The target is an FCD domain-containing protein from an unclassified Mesorhizobium.

Target sequence: MFDGEFLSQRFQRIGEEHTDLVRIACAMAEIDDREERLFRRLMIAEASNRIAELWQEVAAHLADGRGGVGANA

Starting minibinder sequence: MSELDEAEELLNDLYEKFKDEFEEPEAGDPSERRRLLRKLKEDDDLSNEDEVEIAKKLLFIQFNIMKRKIKRLKREAQ

Backbone model:
């Protein structure tokens, strides 16, 4: 069954994670504490990884839908 | 509209929404993403500006990787 909400939900989540990543990165400009800055770098890396996971879900969905239905006549 | 056409439209919408938040890296592939993530973890000399720049490059790399995947899938579905 084709899921019409799958793409929109994932793209919305990706957009939210983009906003969050930029917010985290920009907040670093105001932090002097060395340990706090290292923690924020980890947060940036983890947000980047969550975005990559969301993209992988989209890619797998598109590849699966293509392979299952809609072949040329 | 095909699902691949829908994905491409959503990708274009995402680009327009965040185009001022991207920074174009020297390379747009997974190895550059890994290098930048390693740099964040290991390079103690990064300025705040460098960290923001890296974050924006990471966003662009993921976008570009997906754009290329959709393009390839559309070509293969032809």
């Amino acid at each position: 069954m084709f899921d019409g909400e799958f793409l929109s939900q994932r793209f919305q989540r990706i957009g939210e994670e983009h906003t969050d990543l930029v917010r985290i990165a920009c907040a670093m400009a105001e932090i002097d504490d060395r340990e706090e800055r290292l923690f924020r770098r980890l947060m940036i890396a983890e947000a980047s990884n969550r975005i990559a996971e969301l993209w992988q879900e989209v890619a797998a969905h598109l590849a699966d839908g293509r392979g299952g239905v809609g072949a040329n006549a | 509209m095909s699902e691949l056409d829908e994905a491409e439209e959503l990708l274009n919408d995402l680009y327009e929404k965040f185009k001022d938040e991207f920074e174009e890296p020297e390379a747009g592939d997974p190895s550059e993403r890994r290098r930048l993530l390693r740099k964040l973890k290991e390079d103690d000399d990064l300025s705040n500006e460098d960290e923001v720049e890296i974050a924006k490059k990471l966003l662009f790399i993921q976008f570009n990787i997906m754009k290329r995947k959709i393009k390839r899938l559309k070509r293969e579905a032809q």

All structures and binding outcomes described here are computed predictions rather than experimental measurements.

## Mutant 1: L73F

Binder L73, in helix 3, packs against target L62. Replacing it with phenylalanine is predicted to be neutral. The ring keeps that contact and extends to target A63, while binder D44 gains a salt bridge to target R34. The extra nonpolar surface apparently adds little at this end of the helix, and the parent sequence is retained.

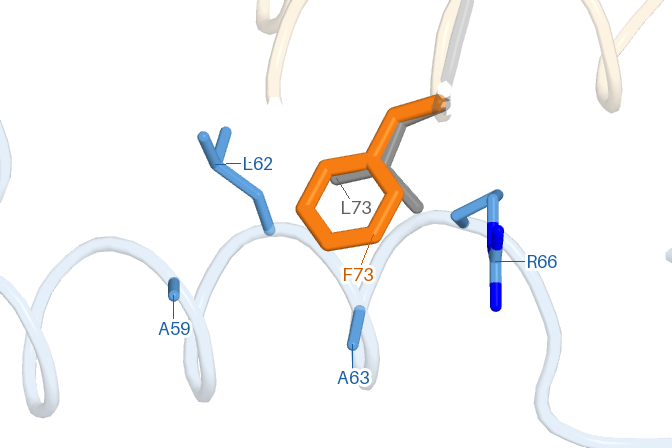
L73F near target A59, L62, A63 and R66, with the old side chain in gray, the new one in orange and target residues in blue. Each close-up shows one of several predicted models, with close polar atoms joined by dashes; a bond that most other predictions lack is treated as absent in the text.

## Mutant 2: E3D

In helix 1, binder E3 lies against target L7, H61 and L62 and hydrogen bonds to H61. Shortening it to aspartate is expected to leave affinity unchanged. D3 keeps the hydrogen bond and the contact with target L7 but no longer packs on H61 or L62, which suggests that this packing is dispensable. The substitution is not carried forward.

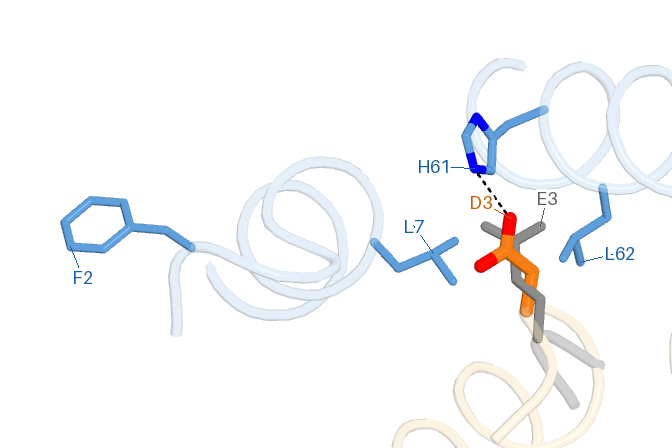
E3D with target F2, L7, H61 and L62.

## Mutant 3: S47H

Binder S47, in the loop before helix 3, only grazes target R37. A histidine here is predicted to be neutral. The larger side chain remains just as peripheral, and binder L40 loses its backbone hydrogen bond to target R41. Position 47 probably offers little purchase on the target, and the serine stays.

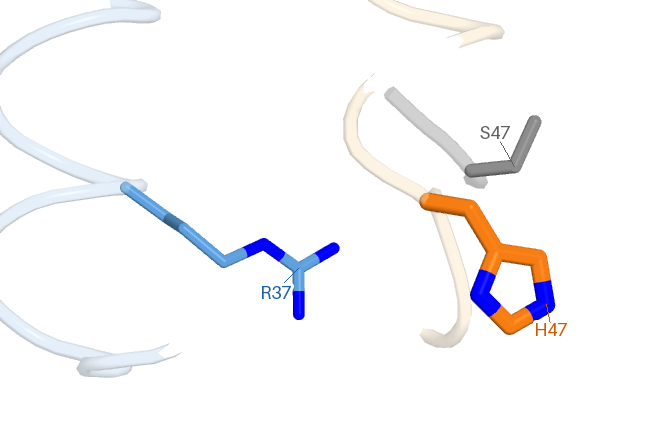
S47H beside target R37.

## Mutant 4: L10K+M66F

Binder L10, in helix 1, contacts target L7 and F11, while binder M66, in helix 3, rests on target W55, V58 and A59. No change in affinity is expected from the pair. Each new residue keeps its predecessor's partners, lysine presumably through the nonpolar stretch of its side chain. Elsewhere, binder Q62 exchanges its packing on target A52 and W55 for a hydrogen bond to target S48, to which binder R33 loses one. Both substituted positions seem tolerant, although opposing effects could cancel. Neither substitution is kept.

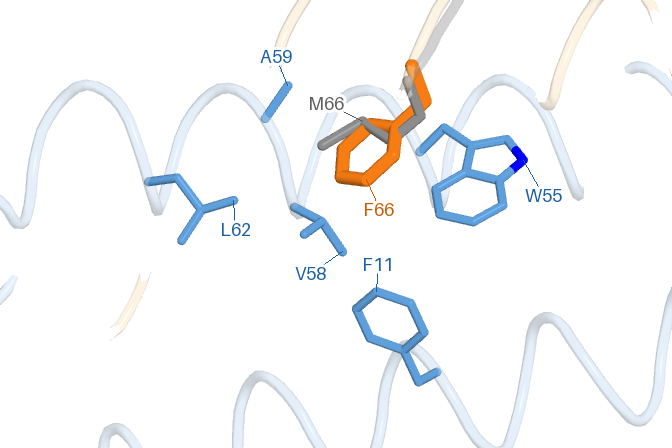
M66F among target F11, W55, V58, A59 and L62.

## Mutant 5: F18H+L40Q

Binder F18, in helix 1, packs on target G15 and H18. Binder L40, in helix 2, touches target I44 and hydrogen bonds through its backbone to target R41. The combination is predicted to be strongly deleterious and is discarded. The mutant cannot be placed reliably on the target, so its contacts are unknown. Both substitutions make a hydrophobic position more polar, which could weaken the interface or the binder's own core, but their effects cannot be separated.

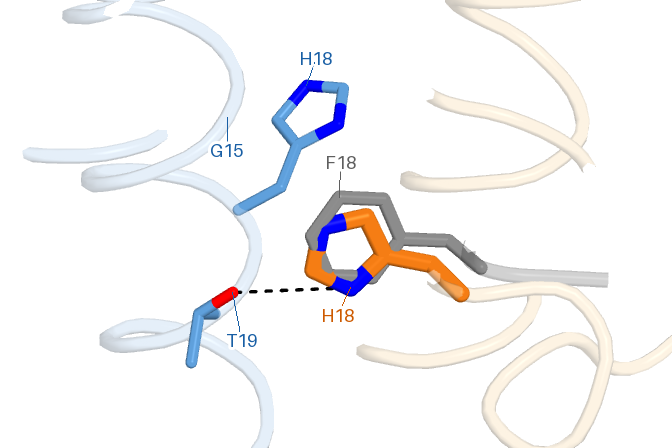
F18H with target G15, H18 and T19.

## Mutant 6: R33Q+L58Y

From helix 2, binder R33 hydrogen bonds to target N49 and to the side chain and backbone of target S48. Binder L58, in helix 3, makes only glancing contact with target I44 and S48. Together the substitutions are expected to reduce affinity sharply. Q33 finds no stable partner on the target, Y58 packs against target S48, and binder L40 and L46 lose their packing on target I44 and R41, respectively. Glutamine may be too short to replace the arginine, tyrosine may crowd helix 2, or both. The parent sequence stands.

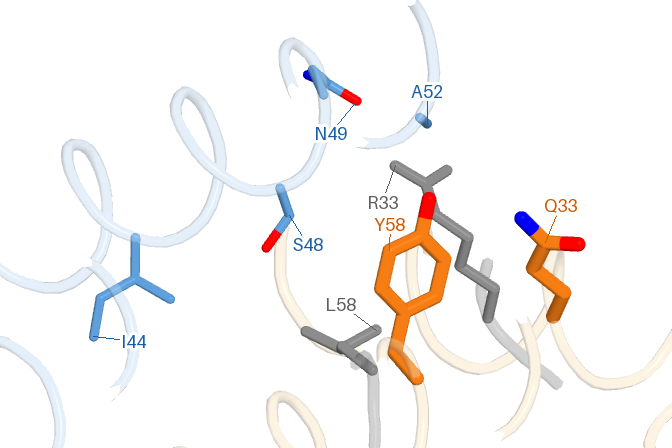
R33Q+L58Y with target I44, S48, N49 and A52.

## Mutant 7: L73D

This mutant places an acid at binder position 73, where leucine contacts target L62. The predicted effect is neutral. D73 leaves that leucine and forms a salt bridge with target R66, plausibly trading a hydrophobic contact for an ionic one of similar worth. With leucine, phenylalanine and aspartate faring alike, the position appears permissive. L73 is retained.

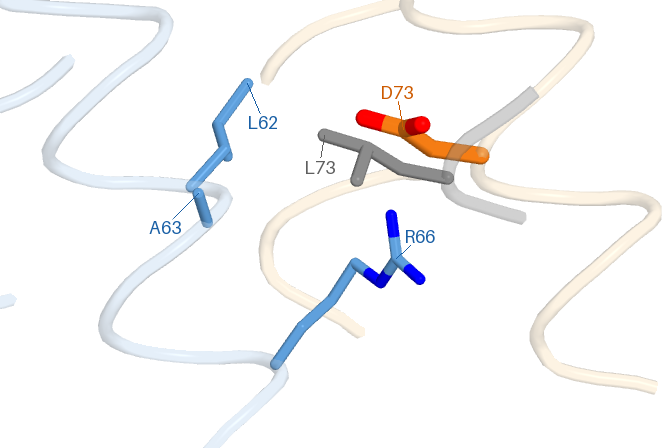
L73D near target L62, A63 and R66.

## Mutant 8: E51I+Q62L

Both sites lie in helix 3. Binder E51 forms salt bridges with target R37 and R41 and packs on the latter, while binder Q62 lies against target A52 and W55. The pair is expected to enhance affinity, and this mutant becomes the parent sequence.

Binder I51 gives up the salt bridges but packs on target M28 and R41, and binder L62 settles against target I51 and A52. Binder D44 now pairs with target R34 and R41, and binder K41 reaches target L42. A likely explanation is that nonpolar side chains suit these patches and cost less to remove from water, while the loop aspartate takes over the charge pairing. Neither substitution can be credited alone.

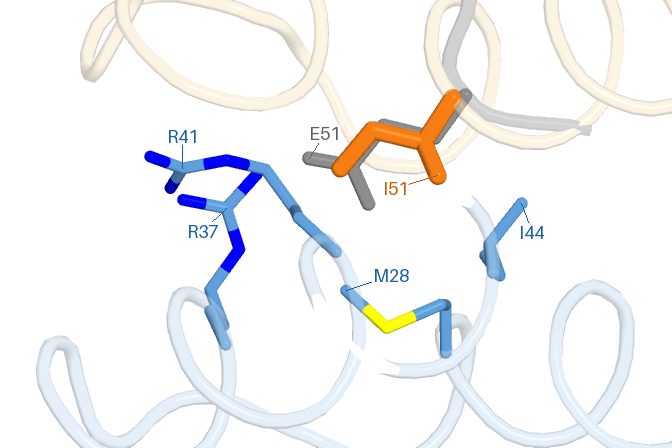
E51I with target M28, R37, R41 and I44.

## Mutant 9: E21T+K69D

Binder E21, in the loop after helix 1, touches target V22, and binder K69, in helix 3, only brushes target A59. Changing both is predicted to be beneficial, and they are carried into the parent sequence.

T21 stays on target V22, whereas D69 packs against target W55 and hydrogen bonds to it. Binder L11 and L14 lose contact with that tryptophan, and L14 now meets target I14. The gain may come from a carboxylate accepting a hydrogen bond from the indole, which lysine's ammonium group cannot do, or from threonine being a better neighbour for valine. The mutant does not distinguish these possibilities.

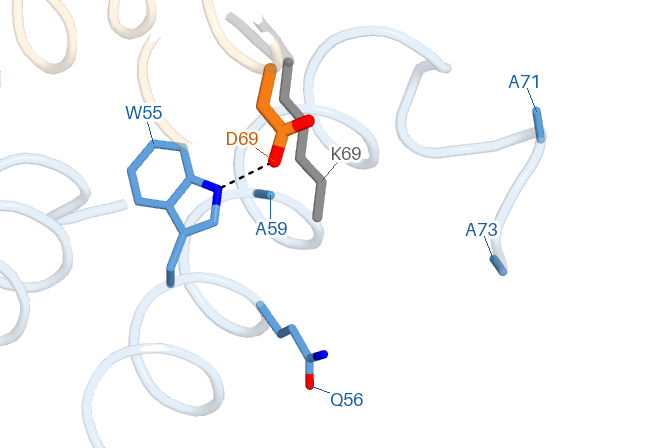
K69D with target W55, Q56, A59, A71 and A73.

## Mutant 10: N48G+A55R

At the start of helix 3, binder N48 packs on target M28 and hydrogen bonds to target R37 and to the backbone of M28 and I31. Further along, binder A55 touches target I44. This mutant is predicted to be deleterious and is not adopted. G48 loses the asparagine's hydrogen bonds and has only slight contact with target R37, while R55 extends over target L21, V22 and A25. Either removing a polar anchor or putting a bulky charge on a nonpolar surface could account for the result.

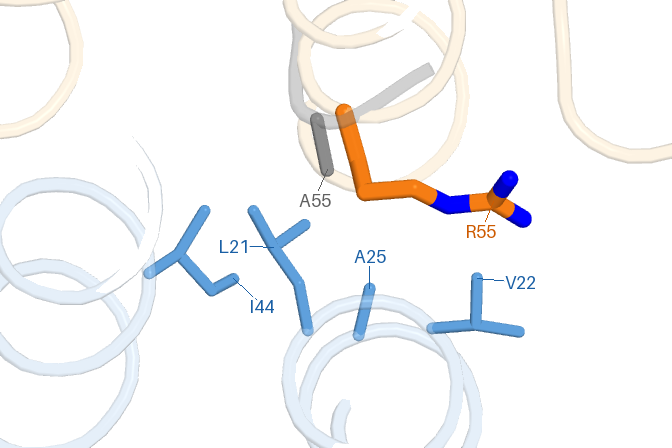
A55R among target L21, V22, A25 and I44.

## Mutant 11: E42D+L62K

Binder E42, in helix 2, makes marginal contact with target R41, while binder L62 packs on target S48, I51 and A52 in the current parent sequence. A reduction in affinity is expected, so neither substitution is kept. D42 remains marginal, and K62 still reaches target I51 and A52 but loses S48. The lysine is the more plausible cause, since it brings a charge to a hydrophobic patch, although it is not examined alone.

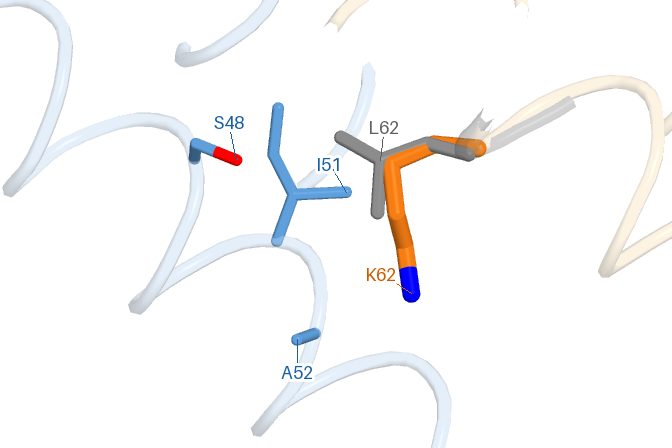
L62K with target S48, I51 and A52.

## Mutant 12: L40V

Binder L40 now packs on target R41, I44 and A45 and retains its backbone hydrogen bond to R41. Substitution by valine is predicted to be neutral. The shorter side chain loses the packing, but the hydrogen bond survives and neighbouring binder K41 gains contact with target A45. A smaller hydrophobic residue thus seems sufficient. The parent sequence is unchanged.

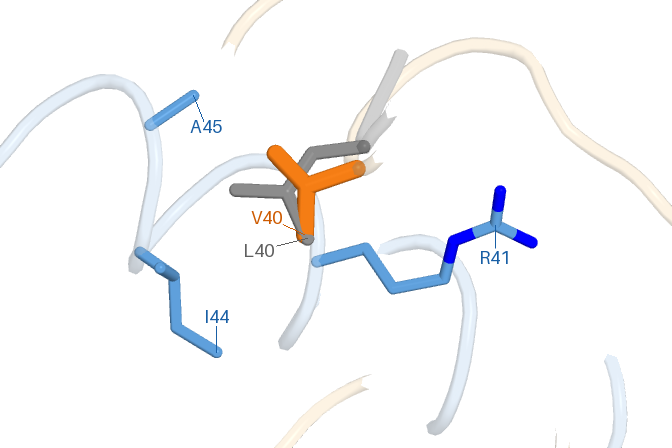
L40V beside target R41, I44 and A45.

## Mutant 13: L14Y

In helix 1, binder L14 contacts target I14. Tyrosine at this position is expected to enhance affinity, and the mutant becomes the parent sequence. Y14 keeps the contact with target I14, packs against target H18 and hydrogen bonds to it. Elsewhere, binder N48 shifts from target M28 to A29, and binder D44 recovers a salt bridge to target R41. As the only substitution, L14Y accounts for the predicted gain, probably because its ring and hydroxyl together match an aliphatic residue lying beside a polar, aromatic one.

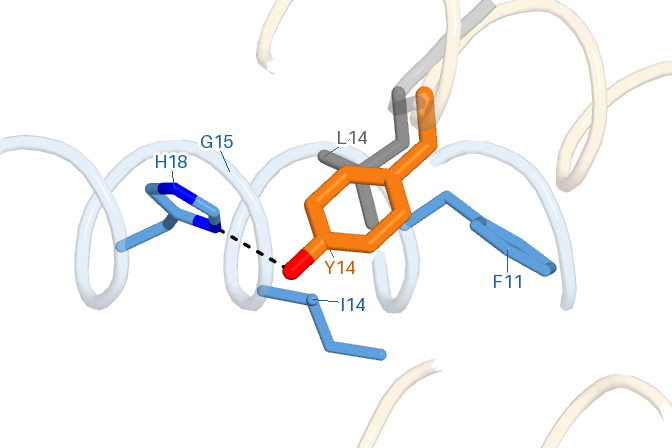
L14Y with target F11, I14, G15 and H18.

## Mutant 14: L37I+D43E

Binder L37, in helix 2, rests on target A45, and binder D43, in the following loop, skims target R41. These conservative substitutions are predicted to be neutral together. I37 sits only loosely by target A45, S48 and N49. Binder E43 and K39 gain backbone hydrogen bonds to target R41, while binder D44 loses its salt bridge to it. The loop appears to have several comparable ways of engaging this arginine, and the pair is set aside.

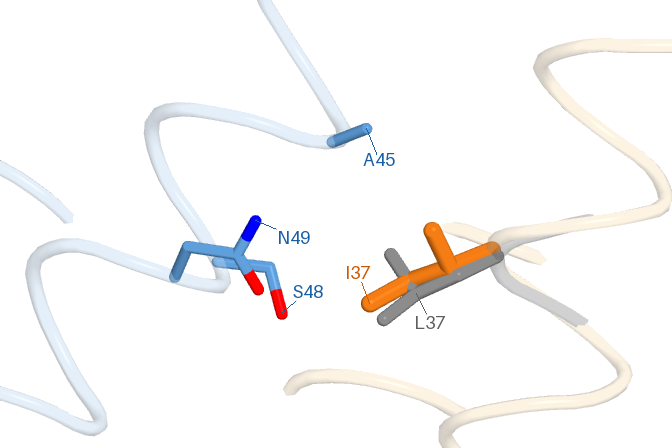
L37I near target A45, S48 and N49.

## Mutant 15: L40V

L40V recurs, now in the parent sequence containing Y14, where binder L40 packs on target I44 and A45 and hydrogen bonds to target R41. Affinity is again expected to be unchanged. V40 keeps only the backbone hydrogen bond, this time with no new contact elsewhere, strengthening the inference that the leucine's packing on the target contributes little. L40 remains.

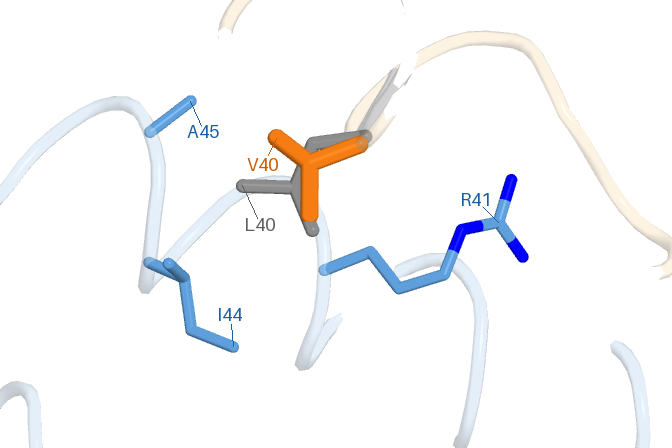
L40V in the Y14 background, with target R41, I44 and A45.

## Mutant 16: L58K

Binder L58, in helix 3, has only a faint contact with target S48. Lysine here is predicted to be strongly deleterious and is rejected. K58 packs on target S48, but binder R33 loses hydrogen bonds to target S48 and N49, and binder L37 leaves target A45. New polar contacts from binder D43 and N48 do not compensate.

Both this mutant and R33Q+L58Y put a longer, more polar residue against target S48 and disturb the contacts of helix 2. L58 may therefore help position that helix, despite contributing little directly to the interface.

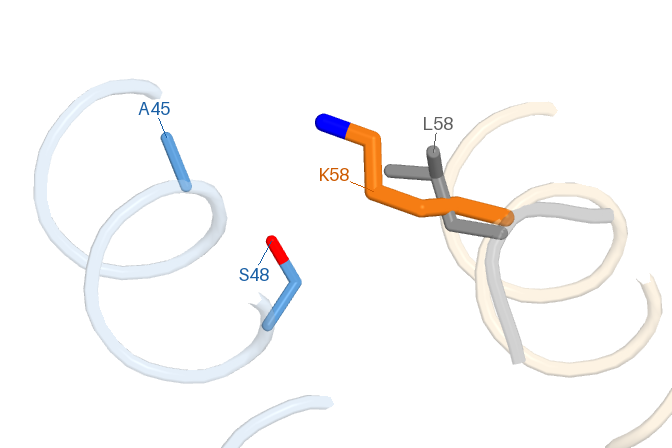
L58K with target A45 and S48.

## Mutant 17: L10Q

Binder L10, in helix 1, packs against target L7 and F11. A neutral outcome is predicted for glutamine. Q10 keeps the contact with target F11, while binder A7 now touches target L7. As with the earlier lysine, a polar side chain with a nonpolar stem seems adequate here. The substitution is not kept.

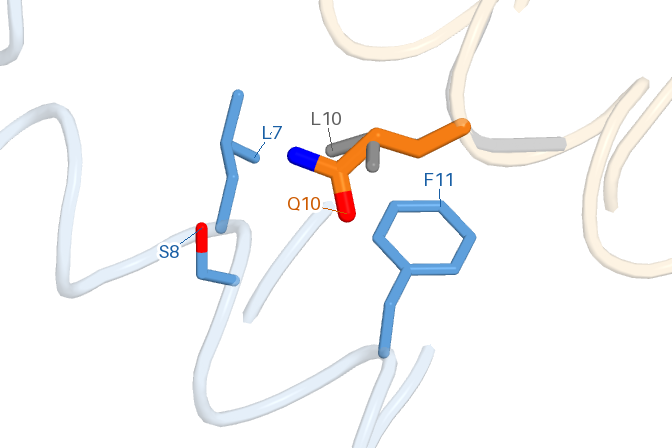
L10Q with target L7, S8 and F11.

## The resulting design and the target's preferences

The best design is mutant 13, which carries L14Y+E21T+E51I+Q62L+K69D. It is expected to have much higher affinity than the starting design, and its interface is modelled with confidence.

Final sequence: MSELDEAEELLNDYYEKFKDTFEEPEAGDPSERRRLLRKLKEDDDLSNEDIVEIAKKLLFILFNIMKRDIKRLKREAQ

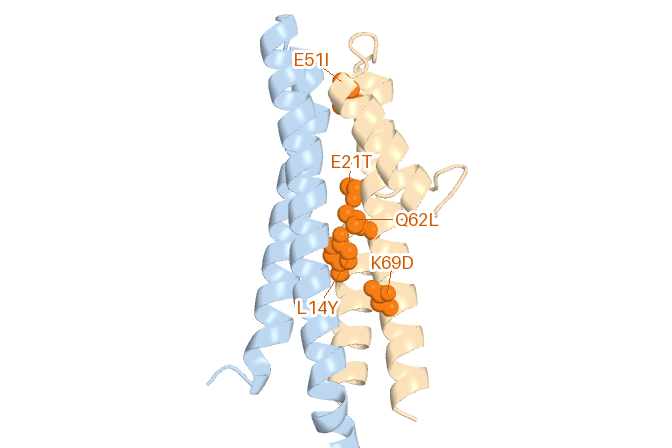
The whole final complex, with the target in pale blue, the binder in pale orange and side chains that differ from the start as orange spheres.

The predictions favor a largely hydrophobic face on helix 3. Binder I51 covers target A25, M28 and the stem of R41, and binder L62 meets target S48, I51 and A52. Binder V52 and L59, which are never varied, extend this face over target H18, L21, A25 and C26.

Polar groups are favored where they find a specific partner. The clearest case is tyrosine at binder position 14, against target I14 and H18. Binder T21 also hydrogen bonds to target H18 in the final model, and binder D69 to target W55, although these two are supported only as a pair. Further anchors run from binder R33 to target S48 and N49, from binder N48 to target R37, and from binder D44 to target R34 and R41.

Binder positions 3, 10, 40, 47 and 73 tolerate the individual substitutions tried, with no predicted gain. The firmest prediction against a change concerns binder L58, which is best kept as leucine. Evidence from paired substitutions also argues against making binder F18 and L40 polar together, removing the side-chain hydrogen bonds of binder R33 or N48, and placing long, positively charged residues at binder positions 55 and 62.